The target is the ParE toxin of the parDE type II toxin-antitoxin system from Azospirillaceae, possibly just one domain of it.

Target sequence: MYAIFIRSEALTDMKEARDWYDSQSIGLGDRFYEALTLAFARIAETPYIFPTVQGDIHRALIRRYPYALFFEIDGQNIYILACAHTRRDPRHRPH

Starting antibody Fv, with heavy (HC) and light (LC) chains each numbered sequentially: VH: QVQLVQSGAEVKKPGASVKVSCKASGYLVFLATIHWVRQAPGQGLEWMGRIFRLLDSTKYAPRLQDRVTMTRDTSTSTVYMELSSLRSEDTAVYYCASTLAGKDYWGQGTTVTVSS VL: DVVMTQSPLSLPVTLGQPASISCKSSQSAENVFGDLDLNWFQQRPGQSPRRLIYQGSNRDPGVPDRFSGSGSGTDFTLKISRVEAEDVGVYYCLQIYQGLYLFGQGTRLEIK

Modelled complex:
Amino acid sequence: MYAIFIRSEALTDMKEARDWYDSQSIGLGDRFYEALTLAFARIAETPYIFPTVQGDIHRALIRRYPYALFFEIDGQNIYILACAHTRRDPRHRPH
Amino acid sequence: QVQLVQSGAEVKKPGASVKVSCKASGYLVFLATIHWVRQAPGQGLEWMGRIFRLLDSTKYAPRLQDRVTMTRDTSTSTVYMELSSLRSEDTAVYYCASTLAGKDYWGQGTTVTVSS
Amino acid sequence: DVVMTQSPLSLPVTLGQPASISCKSSQSAENVFGDLDLNWFQQRPGQSPRRLIYQGSNRDPGVPDRFSGSGSGTDFTLKISRVEAEDVGVYYCLQIYQGLYLFGQGTRLEIK
């Protein structure tokens, strides 16, 4: 079982993304949050299935949304570093 | 294995407030969305609102938004629902419920009785 | 805004026979991705509710395959192909609409 730790910057990213989607369509922020929690569950279950994009930083795409979670693994600890739009992430662009 | 355990039964007078707790245990429960759903005797289910535990964000049913407040305590993995200005019509079983990673979980229910 | 109507409200059924419960909404349950924001719940006597069906037709883990959901737009159906004694209880549809969670009135299923 991996323990998940979330940096404050990633929390801010997630809140901003959720609020933005809700401003586009009422309730869409809740859907984004659901997709986000599914991505967390997948990361927690099989973190190494997700490719590295810079050094030891892994990227997990959020299903149906152009956002990704960026994380690193240290033993049984997973550190969530960012939640960024895939077109605006300078470390990685959609392929 | 996720579990939601609620606080015990409450008896209140009209005009008072009640605060019901819902403690989550299990893997990844910090991600849970906690919904509150109540059921008056012999009646159906009524959604009251929800809180994202991770983002501390709330949304309430329009009928109740002036009287309901949902809060969290991350140190105890507990969510609270407070309903103010109680009326006899608020007599019900109050459930917390969650969807986490696509799975559905419900607390055992808390009976709140409002009588003079 | 959204009115959810279940029928019938009371459903006596013979063991082993099929049962069908209707849920109609004043607003389409289709979301922006084309998925259906319509779920079905079961509440057995004296128990907390549990979800049976999500997104119109997907069964939750552990739900027997005799339960099936169908429908689109504003009209949805829950079917039980062969009713068993353990199926006694109240069934609710739920629509998620604009961030609000809206239950139907419930259908009480009883063995006659």

All structures here are computed rather than measured, as is every judgment of whether binding rises, falls or holds.

## Candidate 1: LC 33 and 98

LC Phe33→Asp/Gln98→Gly ranks far below the starting design. In CDR-L1, Phe33 lies against the target's loop residues Arg64 and Tyr65; aspartate instead pairs with target Arg31. Glycine in CDR-L3 only grazes target Ile26, where glutamine packed. The pose shifts, and either replacement could be responsible.

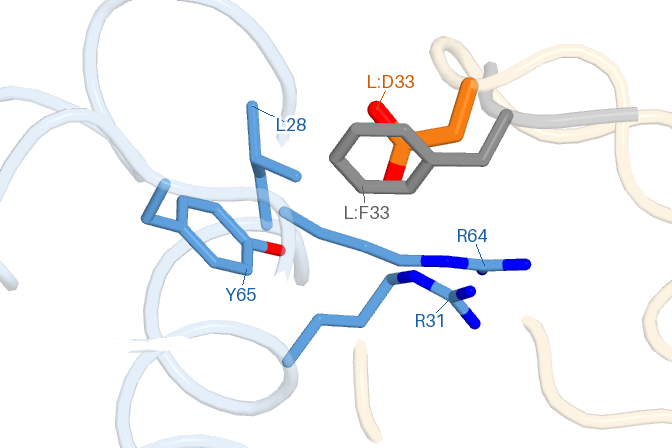
LC Phe33→Asp, old side chain gray and new orange, with target Leu28, Arg31, Arg64 and Tyr65 in blue. Throughout, dashed lines are the polar contacts of just the one model drawn; a bond that most other predictions lack is treated as absent in the text.

## Candidate 2: LC 35

LC Asp35→Glu is a poorer predicted binder. The longer CDR-L1 acid keeps its salt bridge to target Arg64 and also reaches Arg31, while HC Ser57 loses its hydrogen bond to target Arg18. The local contacts do not explain the decline.

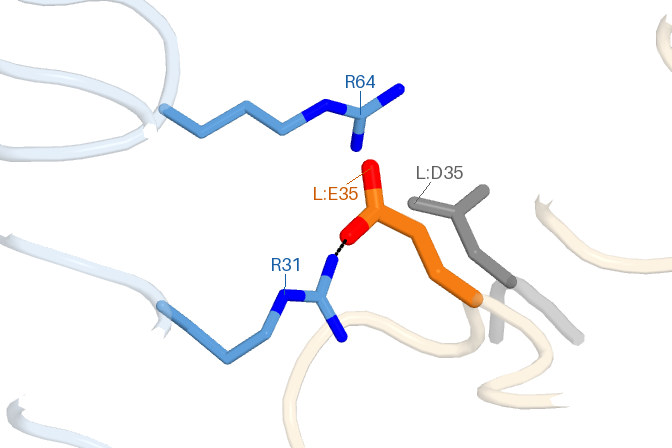
LC Asp35→Glu with target Arg31 and Arg64.

## Candidate 3: LC 33

With LC Phe33→Tyr, the modelled interface deteriorates sharply. The ring keeps target Tyr65 but trades Arg64 for Leu28. The pose shifts and CDR-H1 loses packing on target Ile4 and Ala44, suggesting that even an added hydroxyl is hard to accommodate.

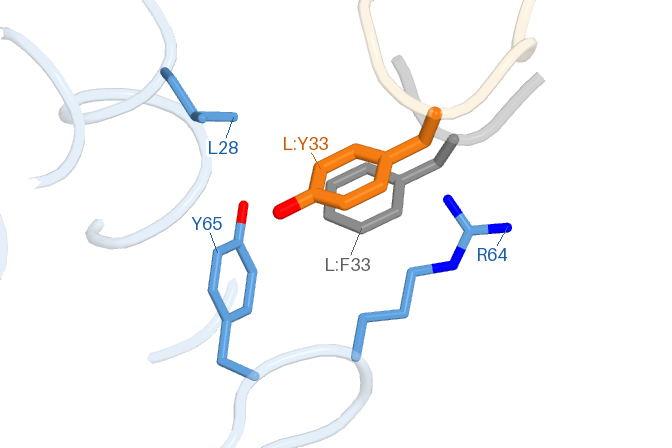
LC Phe33→Tyr with target Leu28, Arg64 and Tyr65.

## Candidate 4: HC 54 and LC 101

HC Leu54→Tyr/LC Tyr101→His is much less likely to bind, by the model. Leu54, in CDR-H2, sits among target Ile6, Leu11 and Tyr33, between strand and helices. Tyrosine loses Tyr33, perhaps through its bulk, and CDR-H1 packing thins. Histidine gives up a marginal CDR-L3 contact with target Asp30 and Glu34, so blame cannot be separated.

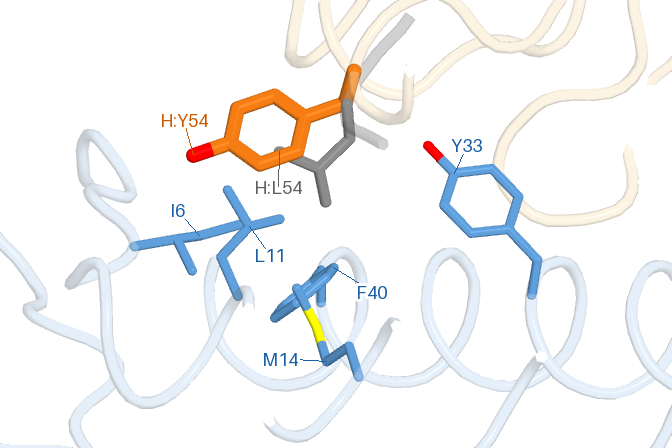
HC Leu54→Tyr with target Ile6, Leu11, Met14, Tyr33 and Phe40.

## Candidate 5: HC 27

HC Tyr27→Ile is predicted to weaken binding. This CDR-H1 tyrosine packs against target Met1, Tyr2 and Ala44 and hydrogen-bonds to the Tyr2 backbone. Isoleucine retains only Met1, presumably lacking the reach and polar group to hold the target's N-terminus.

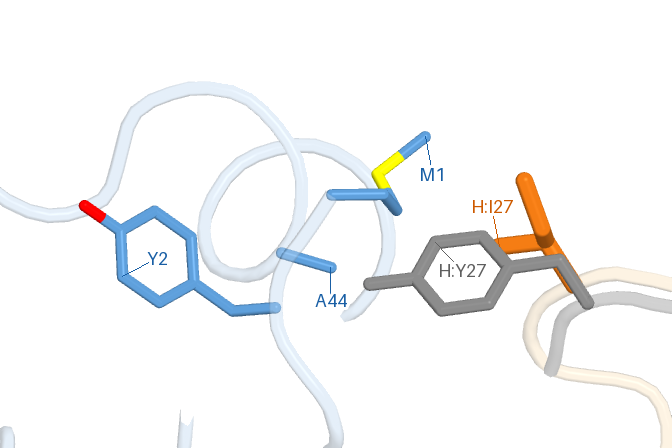
HC Tyr27→Ile with target Met1, Tyr2 and Ala44.

## Candidate 6: HC 50 and 55

HC Arg50→Trp/Leu55→Met ranks far lower. Tryptophan still touches target Asp30 but cannot make arginine's salt bridge. Methionine keeps target Tyr33 while moving from Lys15 and Arg18 to Leu11 and Met14. Leaving Asp30 without that partner is a plausible cost, though these CDR-H2 replacements are not tested separately.

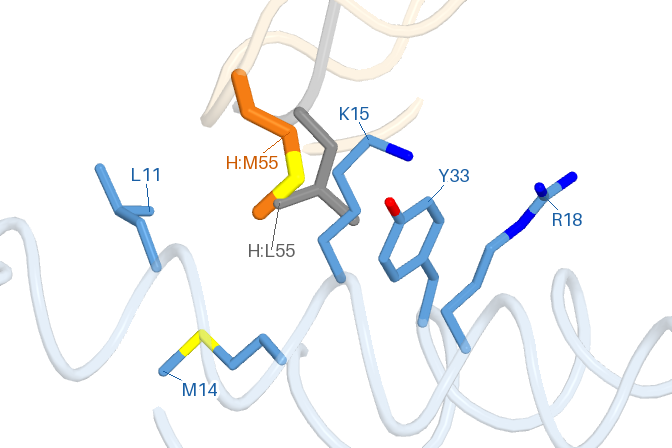
HC Leu55→Met with target Leu11, Met14, Lys15, Arg18 and Tyr33.

## Candidate 7: HC 54

HC Leu54→Thr makes a much poorer predicted binder. The shorter, more polar side chain keeps target Ile6 but loses Leu11 and Tyr33, and contacts rearrange elsewhere. Together with the tyrosine candidate, this suggests the site suits a hydrophobe of leucine's size.

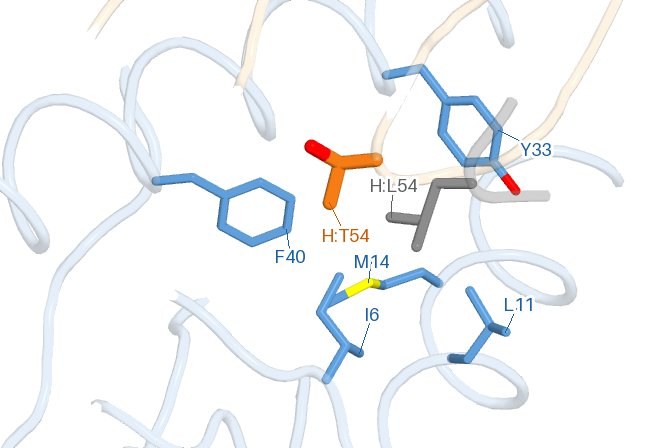
HC Leu54→Thr with target Ile6, Leu11, Met14, Tyr33 and Phe40.

## Candidate 8: HC 57

HC Ser57→Asp is predicted to strengthen binding and becomes the working design. In CDR-H2, serine's hydrogen bond to the target's helical Arg18 becomes a salt bridge. That attraction apparently outweighs the like charge of nearby target Asp19.

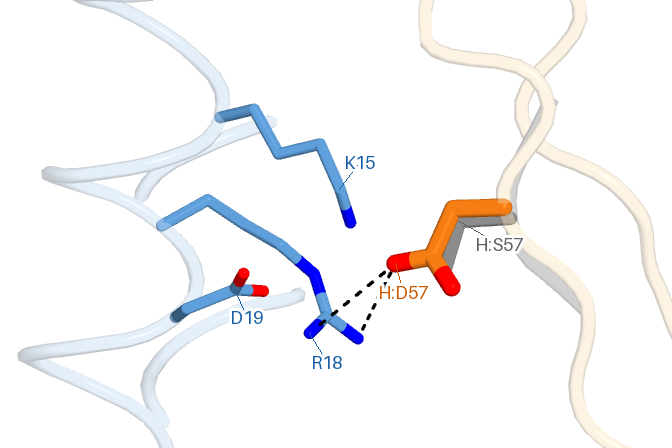
HC Ser57→Asp with target Lys15, Arg18 and Asp19.

## Candidate 9: HC 52

HC Phe52→Pro falls far below the working design. Phenylalanine rests on target Arg18, Asp30 and Tyr33, whereas proline makes no lasting contact and may distort CDR-H2. LC Phe33 also lets go of target Arg64 and Tyr65.

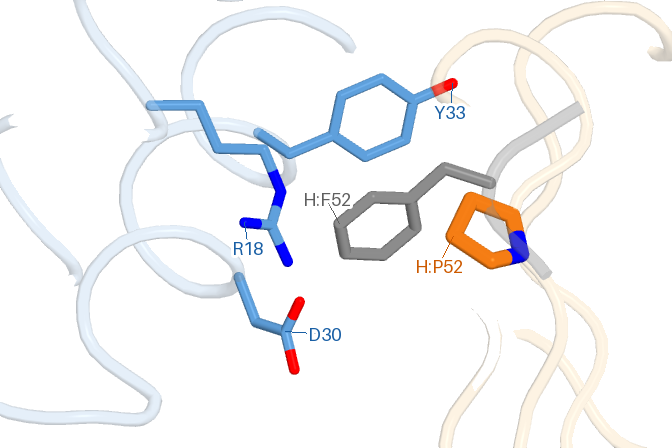
HC Phe52→Pro with target Arg18, Asp30 and Tyr33.

## Candidate 10: HC 31 and 52

The modelled interface deteriorates with HC Leu31→Tyr/Phe52→Tyr. In CDR-H1, Tyr31 keeps target Phe40, reaches Ile4 and Ile6, and hydrogen-bonds to the Ile4 backbone; its own backbone bond switches from target Tyr33 to Thr37. Tyr52 keeps target Tyr33 but exchanges Arg18 and Asp30 for Met14. HC Phe30 and Leu54 lose target Ile4 and Leu11 respectively, so the new contacts may come at their neighbours' expense.

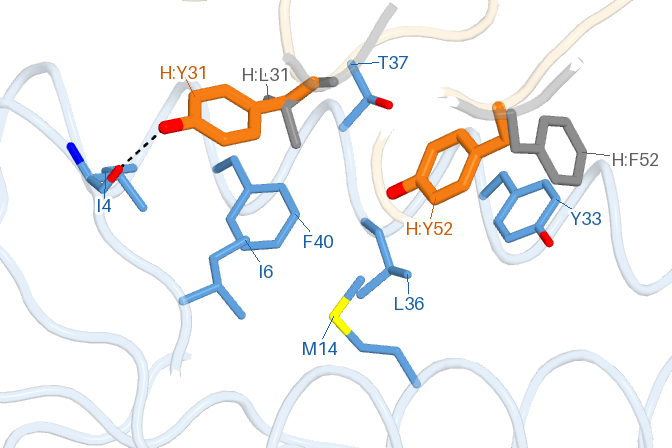
HC Leu31→Tyr/Phe52→Tyr with target Ile4, Ile6, Met14, Tyr33, Leu36, Thr37 and Phe40.

## Candidate 11: LC 33 and 101

LC Phe33→Pro/Tyr101→Arg is predicted to weaken binding greatly. In the working design, Phe33 covers target Leu28, Arg64 and Tyr65; proline merely brushes Arg64. Arginine gains a salt bridge to target Glu34, which seems unable to offset the missing ring.

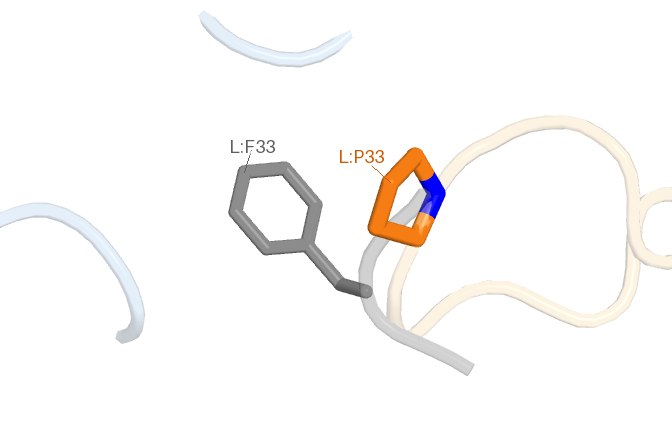
LC Phe33→Pro, with the old binder laid onto the new pose and no target residue close enough to draw.

## Candidate 12: HC 55 and LC 33

By the model, HC Leu55→Thr/LC Phe33→Tyr is far less likely to bind. Threonine only skims target Leu11 and Tyr33, where leucine packed on Lys15 and Tyr33. The LC tyrosine keeps just target Leu28. It already fared badly alone, so threonine's share is uncertain.

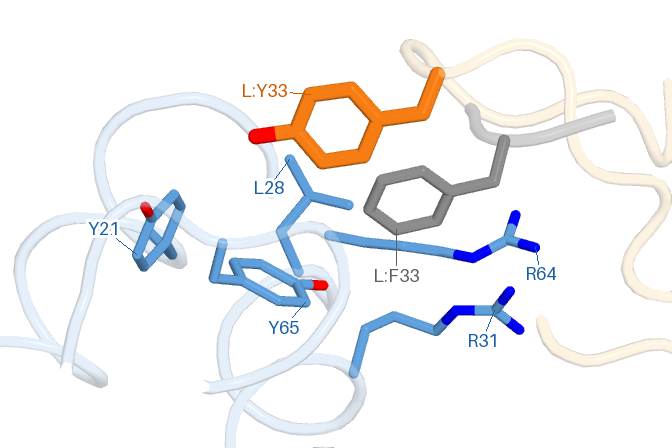
LC Phe33→Tyr with target Tyr21, Leu28, Arg31, Arg64 and Tyr65.

## Candidate 13: HC 52 and 101

HC Phe52→Glu/Ala101→Leu ranks higher, and both replacements join Asp57 in the working design. Glutamate preserves packing on target Arg18 and Tyr33 and adds a salt bridge to Arg18, despite lying near Asp30. In CDR-H3, leucine reaches target Ala41, where alanine had no stable contact. HC Leu54 and Leu55 also pack more extensively. Either replacement, or both, could account for the gain.

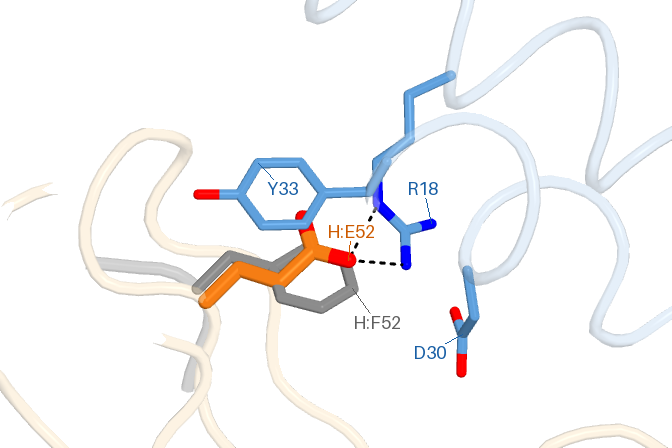
HC Phe52→Glu with target Arg18, Asp30 and Tyr33.

## Candidate 14: HC 104 and LC 35

HC Asp104→Leu/LC Asp35→Glu leaves predicted binding about level, and the working design stays. Position 104, in CDR-H3, makes no persistent target contact either way, and either LC acid pairs with target Arg64. Why the decline of candidate 2 does not recur is unclear.

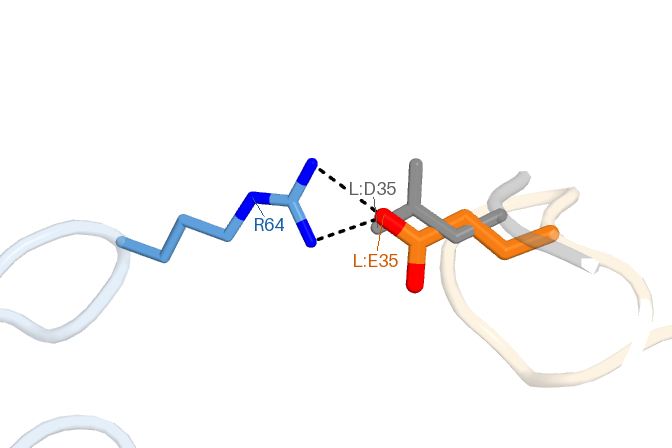
LC Asp35→Glu with target Arg64.

## Candidate 15: LC 37

LC Asp37→Glu ranks about the same and is not carried forward. The CDR-L1 salt bridge to target Arg31 survives, with added packing on that arginine. Charge appears to matter more than length here.

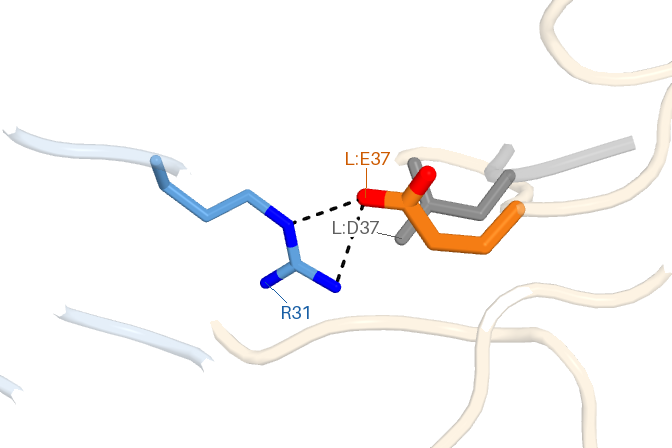
LC Asp37→Glu with target Arg31.

## Candidate 16: HC 52

HC Glu52→Leu is a poorer predicted binder. Leucine keeps target Tyr33 but loses both packing and salt bridge with Arg18. Engaging that arginine therefore seems worth the proximity to target Asp30, although this favors glutamate only over leucine, leaving the comparison with phenylalanine open.

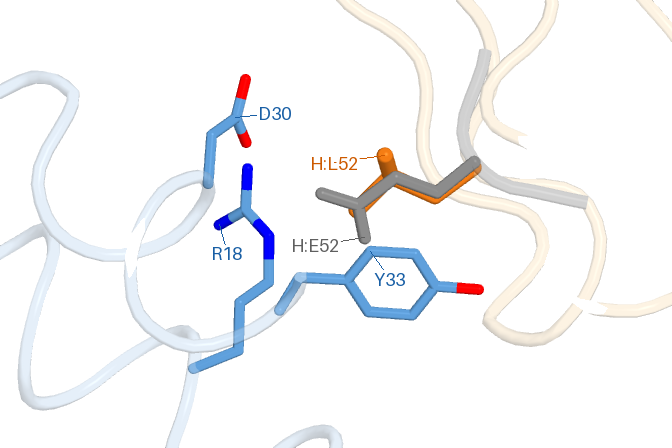
HC Glu52→Leu with target Arg18, Asp30 and Tyr33.

## The resulting design

The best design overall is candidate 13, carrying HC Phe52→Glu/Ser57→Asp/Ala101→Leu. It ranks above the start, and its interface is predicted with confidence.

Final sequence: VH: QVQLVQSGAEVKKPGASVKVSCKASGYLVFLATIHWVRQAPGQGLEWMGRIERLLDDTKYAPRLQDRVTMTRDTSTSTVYMELSSLRSEDTAVYYCASTLLGKDYWGQGTTVTVSS VL: DVVMTQSPLSLPVTLGQPASISCKSSQSAENVFGDLDLNWFQQRPGQSPRRLIYQGSNRDPGVPDRFSGSGSGTDFTLKISRVEAEDVGVYYCLQIYQGLYLFGQGTRLEIK

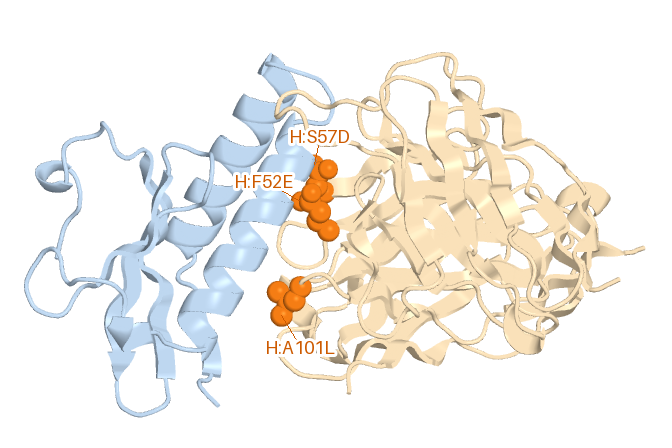
The final complex, target pale blue and binder pale orange, with side chains that differ from the start as orange spheres.

## What the target wants

The predictions favor charge partners for the target's helices: acids at HC 52 and 57 for Arg18, arginine at HC 50 for Asp30, and either acid at LC 37 for Arg31. Aspartate is the safer choice at LC 35, facing target Arg64.

They also favor closely fitted hydrophobic packing. HC Leu54 and Leu55 cover the target surface around Ile6, Leu11, Met14 and Tyr33, while HC Leu28, Phe30, Leu31 and Leu101 meet target Ile4, Thr37, Phe40, Ala41 and Ala44. Aromatics hold the flanks, with HC Tyr27 at the target's N-terminus and LC Phe33 against target Leu28, Arg64 and Tyr65.

The models argue against replacing LC Phe33, even with tyrosine, against shrinking HC Tyr27 or Leu54, and against proline or leucine at HC 52. Bulkier rings in the hydrophobic patch warrant caution, as does any new salt bridge that costs existing packing.